# Nanobody against a DUF4258 domain: design notes

The target is a DUF4258 domain-containing protein from Clostridia; the sequence used may be one domain of it. The binder is a nanobody of 119 residues. Both chains are numbered sequentially from their first residue.

Target sequence: MNQHGEYISLKVRFTFHAKKQMIERGIPEELVREAITNPGQVISQKTDISIFQILYRKDEKDYLLCVVARLQGELWLILTVYKTSKIKKYWGDHF

Starting binder sequence: QVQLVESGGGLVQAGGTLKLSCAASGSDAVIDPMAWYRQAPGKQRELVASINIIGSTNYADSVKGRFTISKDNAENTLYLRMNSLKPEDTAVYYCKADVIDEYYDYPYWGQGTQVTVSS

The predicted pose of the binder on its target:
């Protein structure tokens, strides 16, 4: 159980790759944490790997954020992140 | 450690079709992205196509519309279906897999498979 009530920020860790992608693609850490805590959809890739999807708006344009994470005990290890405006192409492909 | 084994190459007449496979084994690591590269004699290795874990693809202009990259995430197997082959597609085709580690990214390469397209 999280000891800070409802936050999962203490239960999220980032790989080097994920941090690099977040910088290159202009994805703030708070948005990644929001995707984990309040996703629009979650797609299971493997037993321990999930893609967390959240829709968001920036500069008058809608985007899909995909956060790829591995569950390690009670911790989500963020493996990589993707941002795309091609929402229909990637939203719901695996529902 | 990841091992990549390509197969499916061979000799084919122009206009023909080949399907390349690349099986990834030896690790429970997350691989993202995977790609096909090719190298013709006397030329630099060039990207042919890539695919990432969410299914986003990228193709070299020279193969767009003729080649299709796909991936079986459950089997960690990468495919390249090559239609309408041309003599200029003749090359050694290499599978590349980028392994995500907690502290570093690092690529693995296969040994390559020869594709030869005769006129």
């Amino acid at each position: 159980m999280n000891q800070h009530g409802e936050y999962i920020s203490l239960k999220v860790r980032f790989t080097f790759h994920a941090k690099k992608q977040m910088i290159e693609r202009g994805i703030p850490e708070e948005l990644v944490r929001e995707a984990i805590t309040n996703p629009g959809q979650v797609i299971s890739q493997k037993t321990d790997i999930s893609i967390f999807q959240i829709l968001y708006r920036k500069d008058e344009k809608d985007y899909l954020l995909c956060v790829v994470a591995r569950l390690q005990g009670e911790l989500w290890l963020i493996l990589t992140v993707y941002k795309t405006s091609k929402i229909k192409k990637y939203w719901g492909d695996h529902f | 450690q990841v091992q990549l084994v390509e197969s499916g190459g061979g000799l084919v007449q122009a206009g023909g079709t080949l399907k390349l496979s690349c099986a990834a084994s030896g690790s429970d690591a997350v691989i993202d992205p995977m790609a096909w590269y090719r190298q013709a004699p006397g030329k630099q290795r060039e990207l042919v196509a890539s695919i990432n874990i969410i299914g986003s693809t990228n193709y070299a202009d020279s193969v767009k519309g003729r080649f299709t990259i796909s991936k079986d995430n459950a089997e960690n197997t990468l495919y390249l279906r090559m239609n309408s082959l041309k003599p200029e597609d003749t090359a050694v085709y290499y599978c590349k897999a980028d392994v995500i580690d907690e502290y570093y990214d690092y690529p693995y390469w296969g040994q390559g498979t020869q594709v030869t397209v005769s006129s």

No laboratory measurement stands behind these notes: the structures are predicted, and each effect is called from how a structure prediction model rates the interface.

In the starting model, all three binder loops reach the target. In CDR1, the backbone of D28 hydrogen-bonds to target R70, V30 rests against I49 and L79, and D32 hydrogen-bonds to Y82. In CDR2, N52, I53 and I54 cover a strand surface including V68, I51, C66 and Y82, while S56 meets Y90 on a helix. In CDR3, I100 sits against H17 and L79, E102 forms a salt bridge with R13, and D105 reaches H17 and K20. Framework residue N73 adds a hydrogen bond to Q45.

Each step below is built on the best design so far.

## Step 1: CDR2 and CDR3

The mutations are G55→D + Y103→D + D105→G. G55 only grazes target Y90, and Y103 only grazes F16. D105 does more, with a hydrogen bond to H17 and a salt bridge with K20.

The combination is predicted to bind worse, so the starting design is kept. D55 and D103 gain no firm contact, and G105 has none. S56 loses its packing on Y90, and E102 its backbone bond with F16. This overall loss of contacts probably matters, but the mutations cannot be separated.

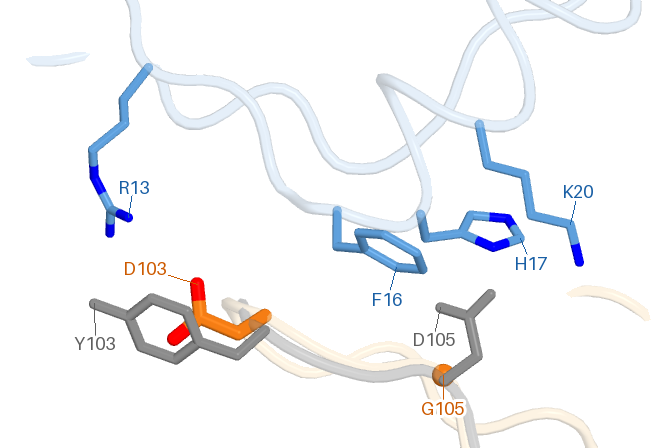
Y103→D and D105→G near target R13, F16, H17 and K20, with old side chains gray, new ones orange and target residues blue. The close-ups each come from a single predicted structure, whose polar contacts are dashed; the text counts only contacts that most of the models share.

## Step 2: CDR2 and CDR3

Here the set is G55→D + S56→D + Y103→D. Before the change, S56 hydrogen-bonds to target Y90 and packs against it, while G55 and Y103 make only slight contacts with Y90 and F16.

The calculation strongly disfavors this trio, and the best design so far is unchanged. D56 keeps both contacts with Y90, D55 finds no steady partner, and D103 still just brushes F16. The contacts alone do not explain so large a drop. One possibility is the cost of three added negative charges with no new salt bridge.

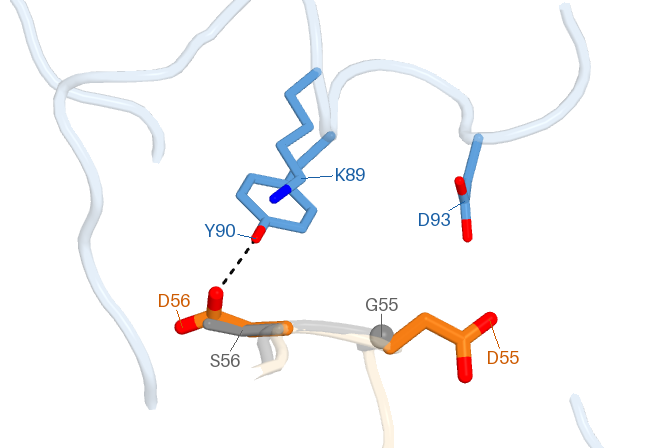
G55→D and S56→D, shown with target K89, Y90 and D93.

## Step 3: CDR2 and CDR3

S56→D + E102→G + D105→G are tried together. S56 bonds to target Y90, E102 pairs with R13 and lies on L77, and D105 holds H17 and K20.

This is predicted to weaken binding greatly, and the starting design remains the best so far. D56 does gain a salt bridge with K89 and still bonds to Y90. Y103 and Y104 also settle on T15 and F16. Against that, G102 and G105 keep no firm contact. Losing two acidic side chains that faced basic target residues may outweigh the gains.

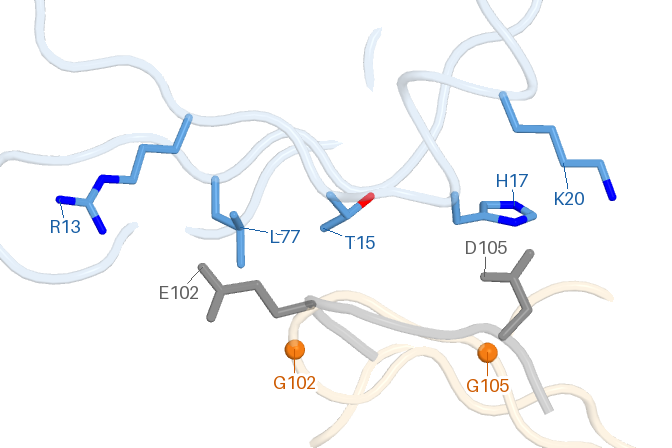
E102→G and D105→G, with target R13, T15, H17, K20 and L77.

## Step 4: CDR2 and CDR3

The same three positions change again: S56→M + E102→I + D105→G. The old residues hold the contacts just described, with Y90, with R13 and L77, and with H17 and K20.

The set is predicted to boost binding by a large margin and becomes the best design so far. M56 now spans target Y82 and Y90. I102 and G105 make only slight contacts, but neighboring D101 gains a salt bridge with R70 and packs on L79. D28 loses its bond to R70. A nonpolar side chain between two aromatic ones is a likely contributor, though no single mutation is isolated.

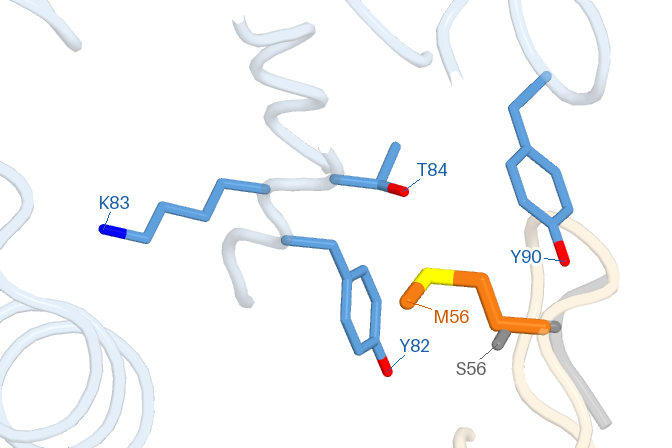
S56→M beside target Y82, K83, T84 and Y90.

## Step 5: all three CDRs

P33→V + M56→D + Y103→D follow. P33 has no steady contact. M56 packs on target Y82 and Y90, and Y103 lies on T15 and F16 with backbone bonds to F16 and H17.

The calculation disfavors the change by a wide margin, and the Step 4 design stays in place. D56 hydrogen-bonds to Y90 through both backbone and side chain but leaves Y82. D103 loses its steady contacts, V33 only grazes Y82, and D101 no longer packs on R70. Swapping nonpolar M56 for a charged residue is a plausible part of the loss.

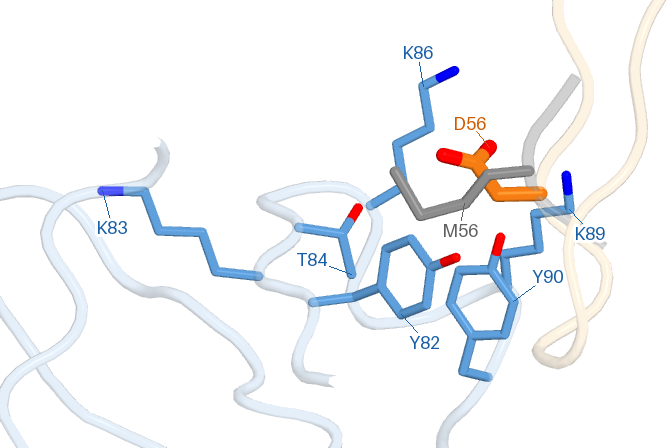
M56→D among target Y82, K83, T84, K86, K89 and Y90.

## Step 6: CDR2 and CDR3

The mutations are G55→D + M56→D + D98→I. G55 barely meets target Y90, M56 covers Y82 and Y90, and D98 has no steady contact.

Binding is predicted to be far worse, so nothing is carried forward. The backbone of D55 bonds to K89, D56 bonds to Y90, and I54 reaches Y90, yet D101 loses its contacts with R70 and L79. Again a polar bond to Y90 does not seem to make up for the nonpolar cover M56 gave, although the other two mutations may share the blame.

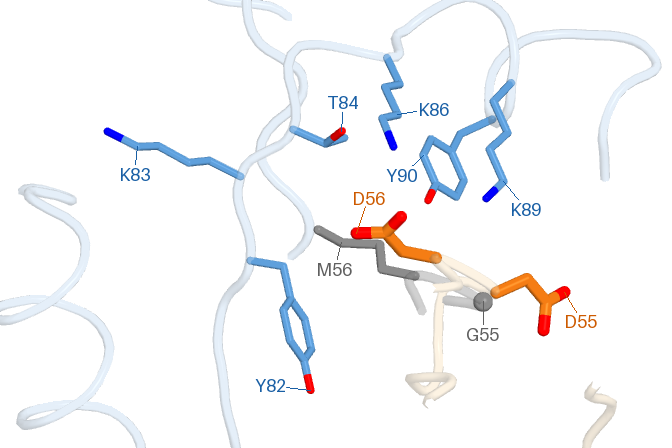
G55→D and M56→D, with target Y82, K83, T84, K86, K89 and Y90.

## Step 7: all three CDRs

P33→R + N52→R + I100→G are combined. P33 touches nothing firmly, N52 packs on target Y82, and I100 fills space against H17, L79 and T80.

The result is predicted to bind far worse, and the Step 4 design is retained. The model does not place the mutated residues reliably, so their new contacts cannot be read. Glycine removes the nonpolar side chain of I100, which may be part of the cause, but the two added arginines are equally open to suspicion.

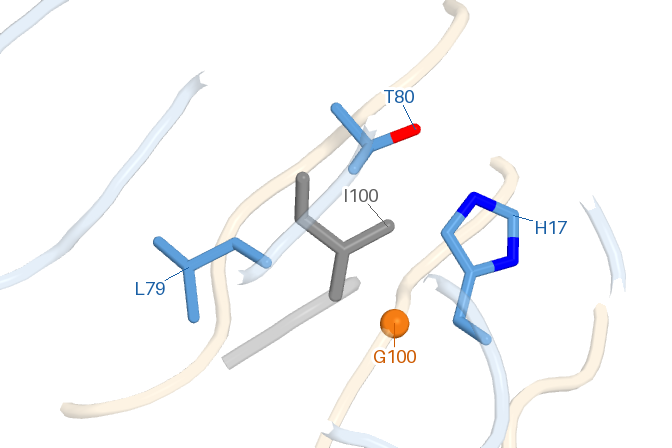
I100→G, with target H17, L79 and T80.

## Step 8: CDR1 and CDR3

A29→L + P33→V + Y103→D come next. A29 only brushes target K46, P33 has no steady contact, and Y103 lies on T15 and F16 with backbone bonds to F16 and H17.

The calculation favors this set, which becomes the best design so far. D103 keeps the contacts of Y103, the backbone of L29 bonds to K46, and V33 grazes Y82. D28 gains a salt bridge with R70, and D32 bonds to H17 and T80, while V30 and I100 each lose a contact. P33→V and Y103→D were also present in Step 5, so their effect seems to depend on their partners. The new D28–R70 charge pair may help here.

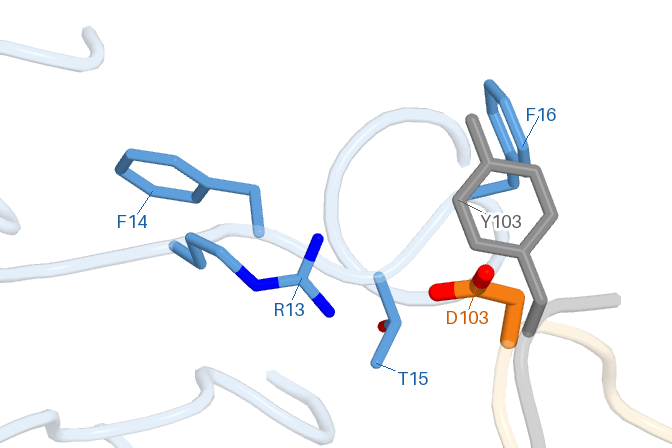
Y103→D near target R13, F14, T15 and F16.

## Step 9: CDR2 and CDR3

The mutations are T57→I + I102→G + G105→S. All three old residues make slight contacts only: T57 with target Y90, I102 with T15 and L77, and G105 with H17.

Together they are predicted to strengthen binding, and this version is carried forward. S105 now packs on H17, and I100 recovers T80, while D32 gives up its bond to T80. I57 and G102 still make only slight contacts. The firmer contact at H17 may contribute, but the trio is not separated.

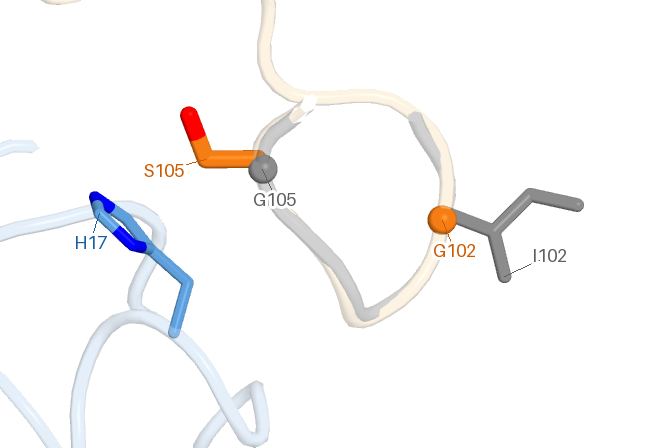
I102→G and G105→S beside target H17.

## Step 10: CDR2 and CDR3

G55→Q + Y104→E + S105→R are introduced. G55 grazes target Y90, Y104 packs on F16, and S105 packs on H17.

This is predicted to diminish binding, and the Step 9 design stands. All three new residues keep their predecessors' contacts, so the list explains little. D28 does come near D48, a target residue of like charge. At position 104, a charged side chain may suit aromatic F16 less well than tyrosine.

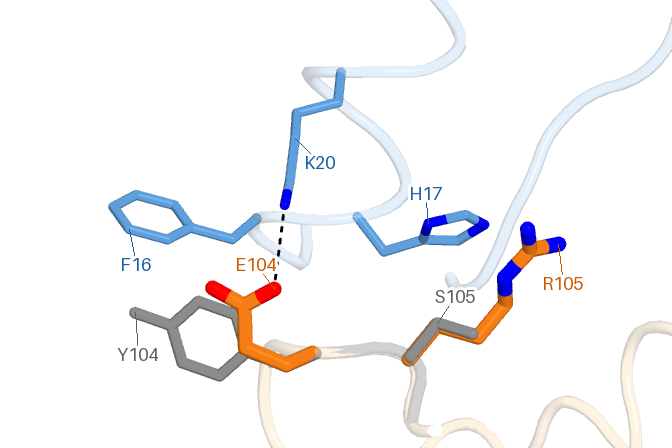
Y104→E and S105→R, with target F16, H17 and K20.

## Step 11: CDR2 and CDR3

G55→Q + G102→D + Y104→M are tested. G55 and G102 make slight contacts with target Y90 and T15, and Y104 packs on F16.

The calculation disfavors the set, and the best design so far does not change. D102 looks busy, with a salt bridge to R70, a hydrogen bond to Q72 and packing on L77. However, D28 loses its salt bridge with R70, D103 loses one with R13, and I100 leaves T80. The new acid may simply compete for a basic residue already paired. M104 stays on F16.

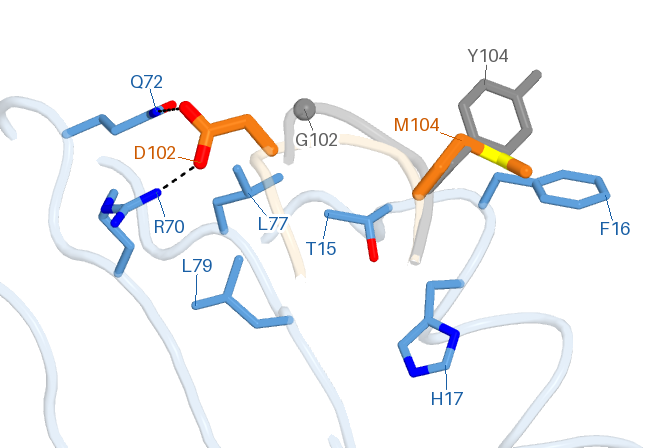
G102→D and Y104→M among target T15, F16, H17, R70, Q72, L77 and L79.

## Step 12: CDR1 and CDR3

V33→L + D103→Y + S105→H are made together. V33 grazes target Y82 and S105 packs on H17. D103 is central: it has a salt bridge with R13, bonds to the backbone of F16, and joins F16 and H17 backbone to backbone.

Binding is predicted to be much worse, so the Step 9 design continues. Y103 still bonds to R13 and packs on R13, T15 and L77, but its backbone bonds are gone. I100 also loses H17 and T80, and L33 has no steady contact. Losing the negative charge opposite R13 is a likely factor.

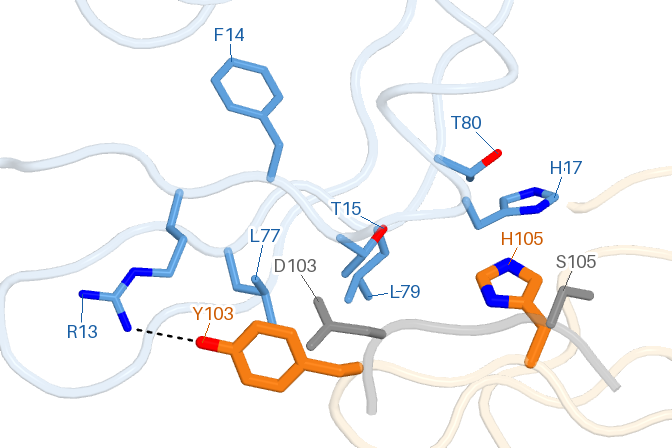
D103→Y and S105→H, with target R13, F14, T15, H17, L77, L79 and T80.

## Step 13: CDR2 and CDR3

N52→L + I54→F + D103→F enlarge the nonpolar surface. N52 packs on target Y82, I54 on I51, C66 and Y82, and D103 holds R13, F16 and H17.

The trio is predicted to weaken binding greatly and is dropped. L52 keeps Y82, F54 adds V68, and F103 packs widely while keeping its backbone bonds. D32 loses its bond to Y82. More nonpolar contact is evidently not enough here, perhaps because F103 cannot pair with the charge of R13.

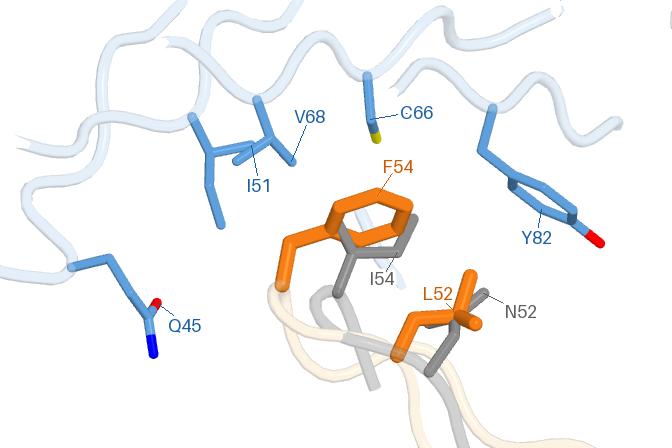
N52→L and I54→F, with target Q45, I51, C66, V68 and Y82.

## Step 14: CDR2 and CDR3

M56→L + G102→H + S105→P are next. M56 packs on target Y82 and Y90, G102 grazes T15, and S105 packs on H17.

The calculation disfavors them strongly, leaving the Step 9 design in place. L56 holds Y90 but loses Y82, while H102 and P105 repeat the earlier contacts. D103 loses its salt bridge with R13 and its backbone bond with F16. The shorter reach of leucine may account for the lost Y82 contact, but not necessarily for the whole decline.

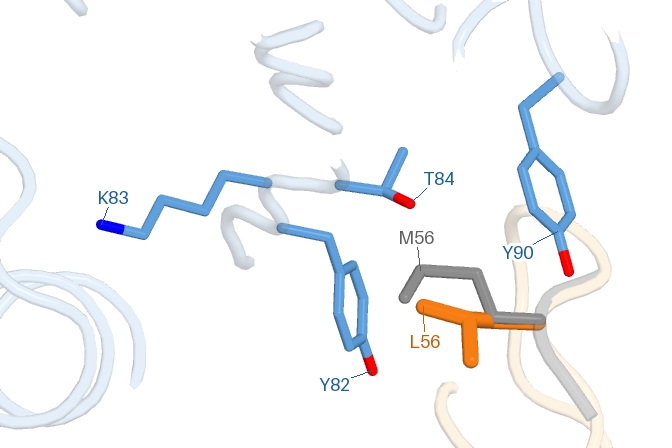
M56→L beside target Y82, K83, T84 and Y90.

## Step 15: all three CDRs

The mutations are D32→E + I54→N + D103→N. D32 bonds to target H17 and Y82, I54 packs on I51, C66 and Y82, and D103 pairs with R13.

The set is predicted to bind worse, and the best design so far is kept. E32 retains its bonds and adds one to T80. N54 exchanges Y82 for F95, and N103 still bonds to the backbone of F16 but has no salt bridge. The neutral side chain at 103 probably costs something, as may polar N54 on a nonpolar patch.

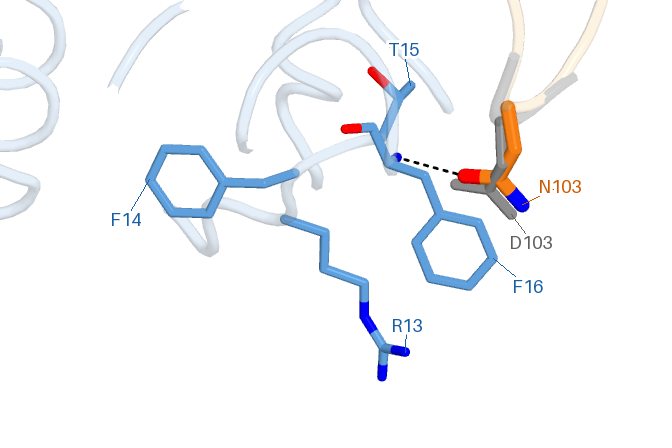
D103→N near target R13, F14, T15 and F16.

## Step 16: CDR1 and CDR3

D28→G + V30→F + Y104→R are combined. D28 has a salt bridge with target R70, V30 packs on I49, and Y104 packs on F16.

This too is predicted to diminish binding, and the Step 9 design remains. F30 spreads over I49, V68 and L79, and R104 stays on F16, but G28 only grazes R70. Loss of the D28–R70 charge pair is a reasonable suspect, despite the broader nonpolar contact.

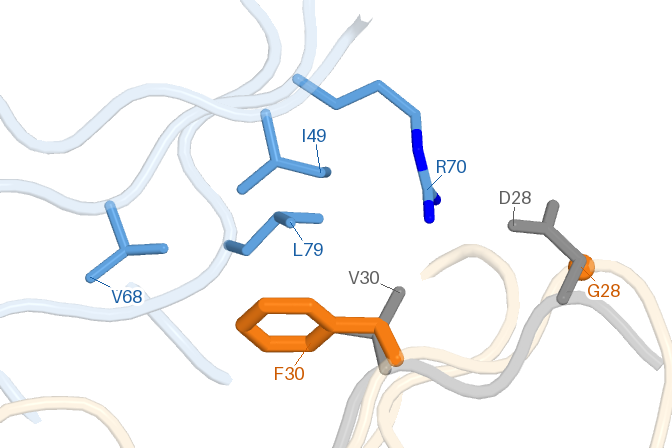
D28→G and V30→F, with target I49, V68, R70 and L79.

## Step 17: CDR1 and CDR2

D32→Q + V33→F + M56→R are tried. D32 bonds to target H17 and Y82, V33 grazes Y82, and M56 packs on Y82 and Y90.

The prediction is far worse binding, and the mutations are not kept. Q32 bonds to Y82 but not H17, and F33 has no steady contact. R56 bonds to the backbone of K83 and stays on Y90, but leaves Y82. D103 also loses its salt bridge with R13. A charged side chain seems a poor replacement for methionine between the two tyrosines.

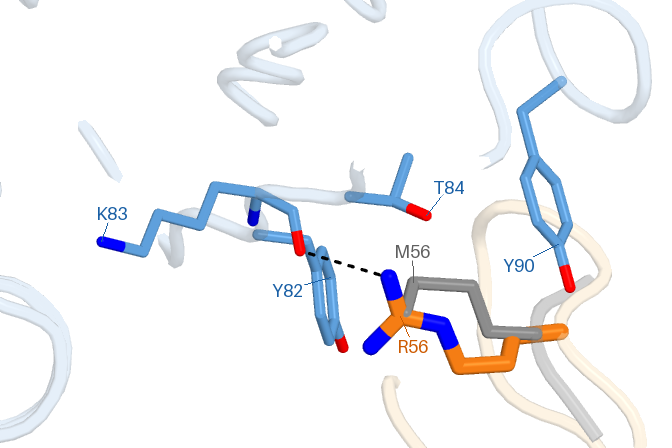
M56→R, with target Y82, K83, T84 and Y90.

## The overall best design

The overall best is the Step 9 design, predicted to bind far better than the starting one.

Final binder sequence: QVQLVESGGGLVQAGGTLKLSCAASGSDLVIDVMAWYRQAPGKQRELVASINIIGMINYADSVKGRFTISKDNAENTLYLRMNSLKPEDTAVYYCKADVIDGDYSYPYWGQGTQVTVSS

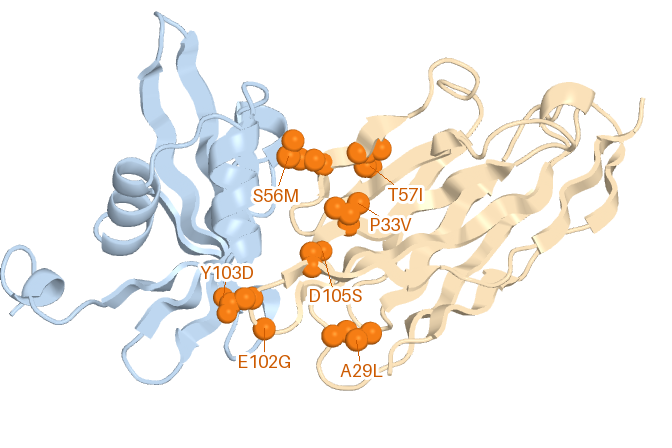
The whole final complex, with the target pale blue, the binder pale orange, and side chains that differ from the start as orange spheres.

## What this target wants from a binder

The predictions favor a nonpolar center with acidic residues placed opposite the target's basic ones. Every lesson here comes from combined mutations, so each is a lead rather than a proof.

Position 56 gives the most consistent signal. Methionine, spanning target Y82 and Y90, is in every favored design, while sets with aspartate, leucine or arginine there all fare worse. Nearby, I54 suits the patch of I51, C66 and Y82; neither phenylalanine nor asparagine came with a gain. I100 supplies nonpolar contact with H17, L79 and T80.

Among the acids, D28 facing R70 and D32 facing H17 and Y82 look worth keeping. D103 facing R13 does too, but only in the later context: Y103→D also appeared in three disfavored sets, whereas replacing D103 with tyrosine, phenylalanine or asparagine never coincided with improvement. Y104 is best left aromatic against F16.

At 102, glycine is enough, and an added acid may disturb existing charge pairs. At 105, serine on H17 is the favored choice so far. What to avoid is extra charge at 55 and 56, and extra bulk or new contacts bought at the expense of the salt bridges with R13 and R70.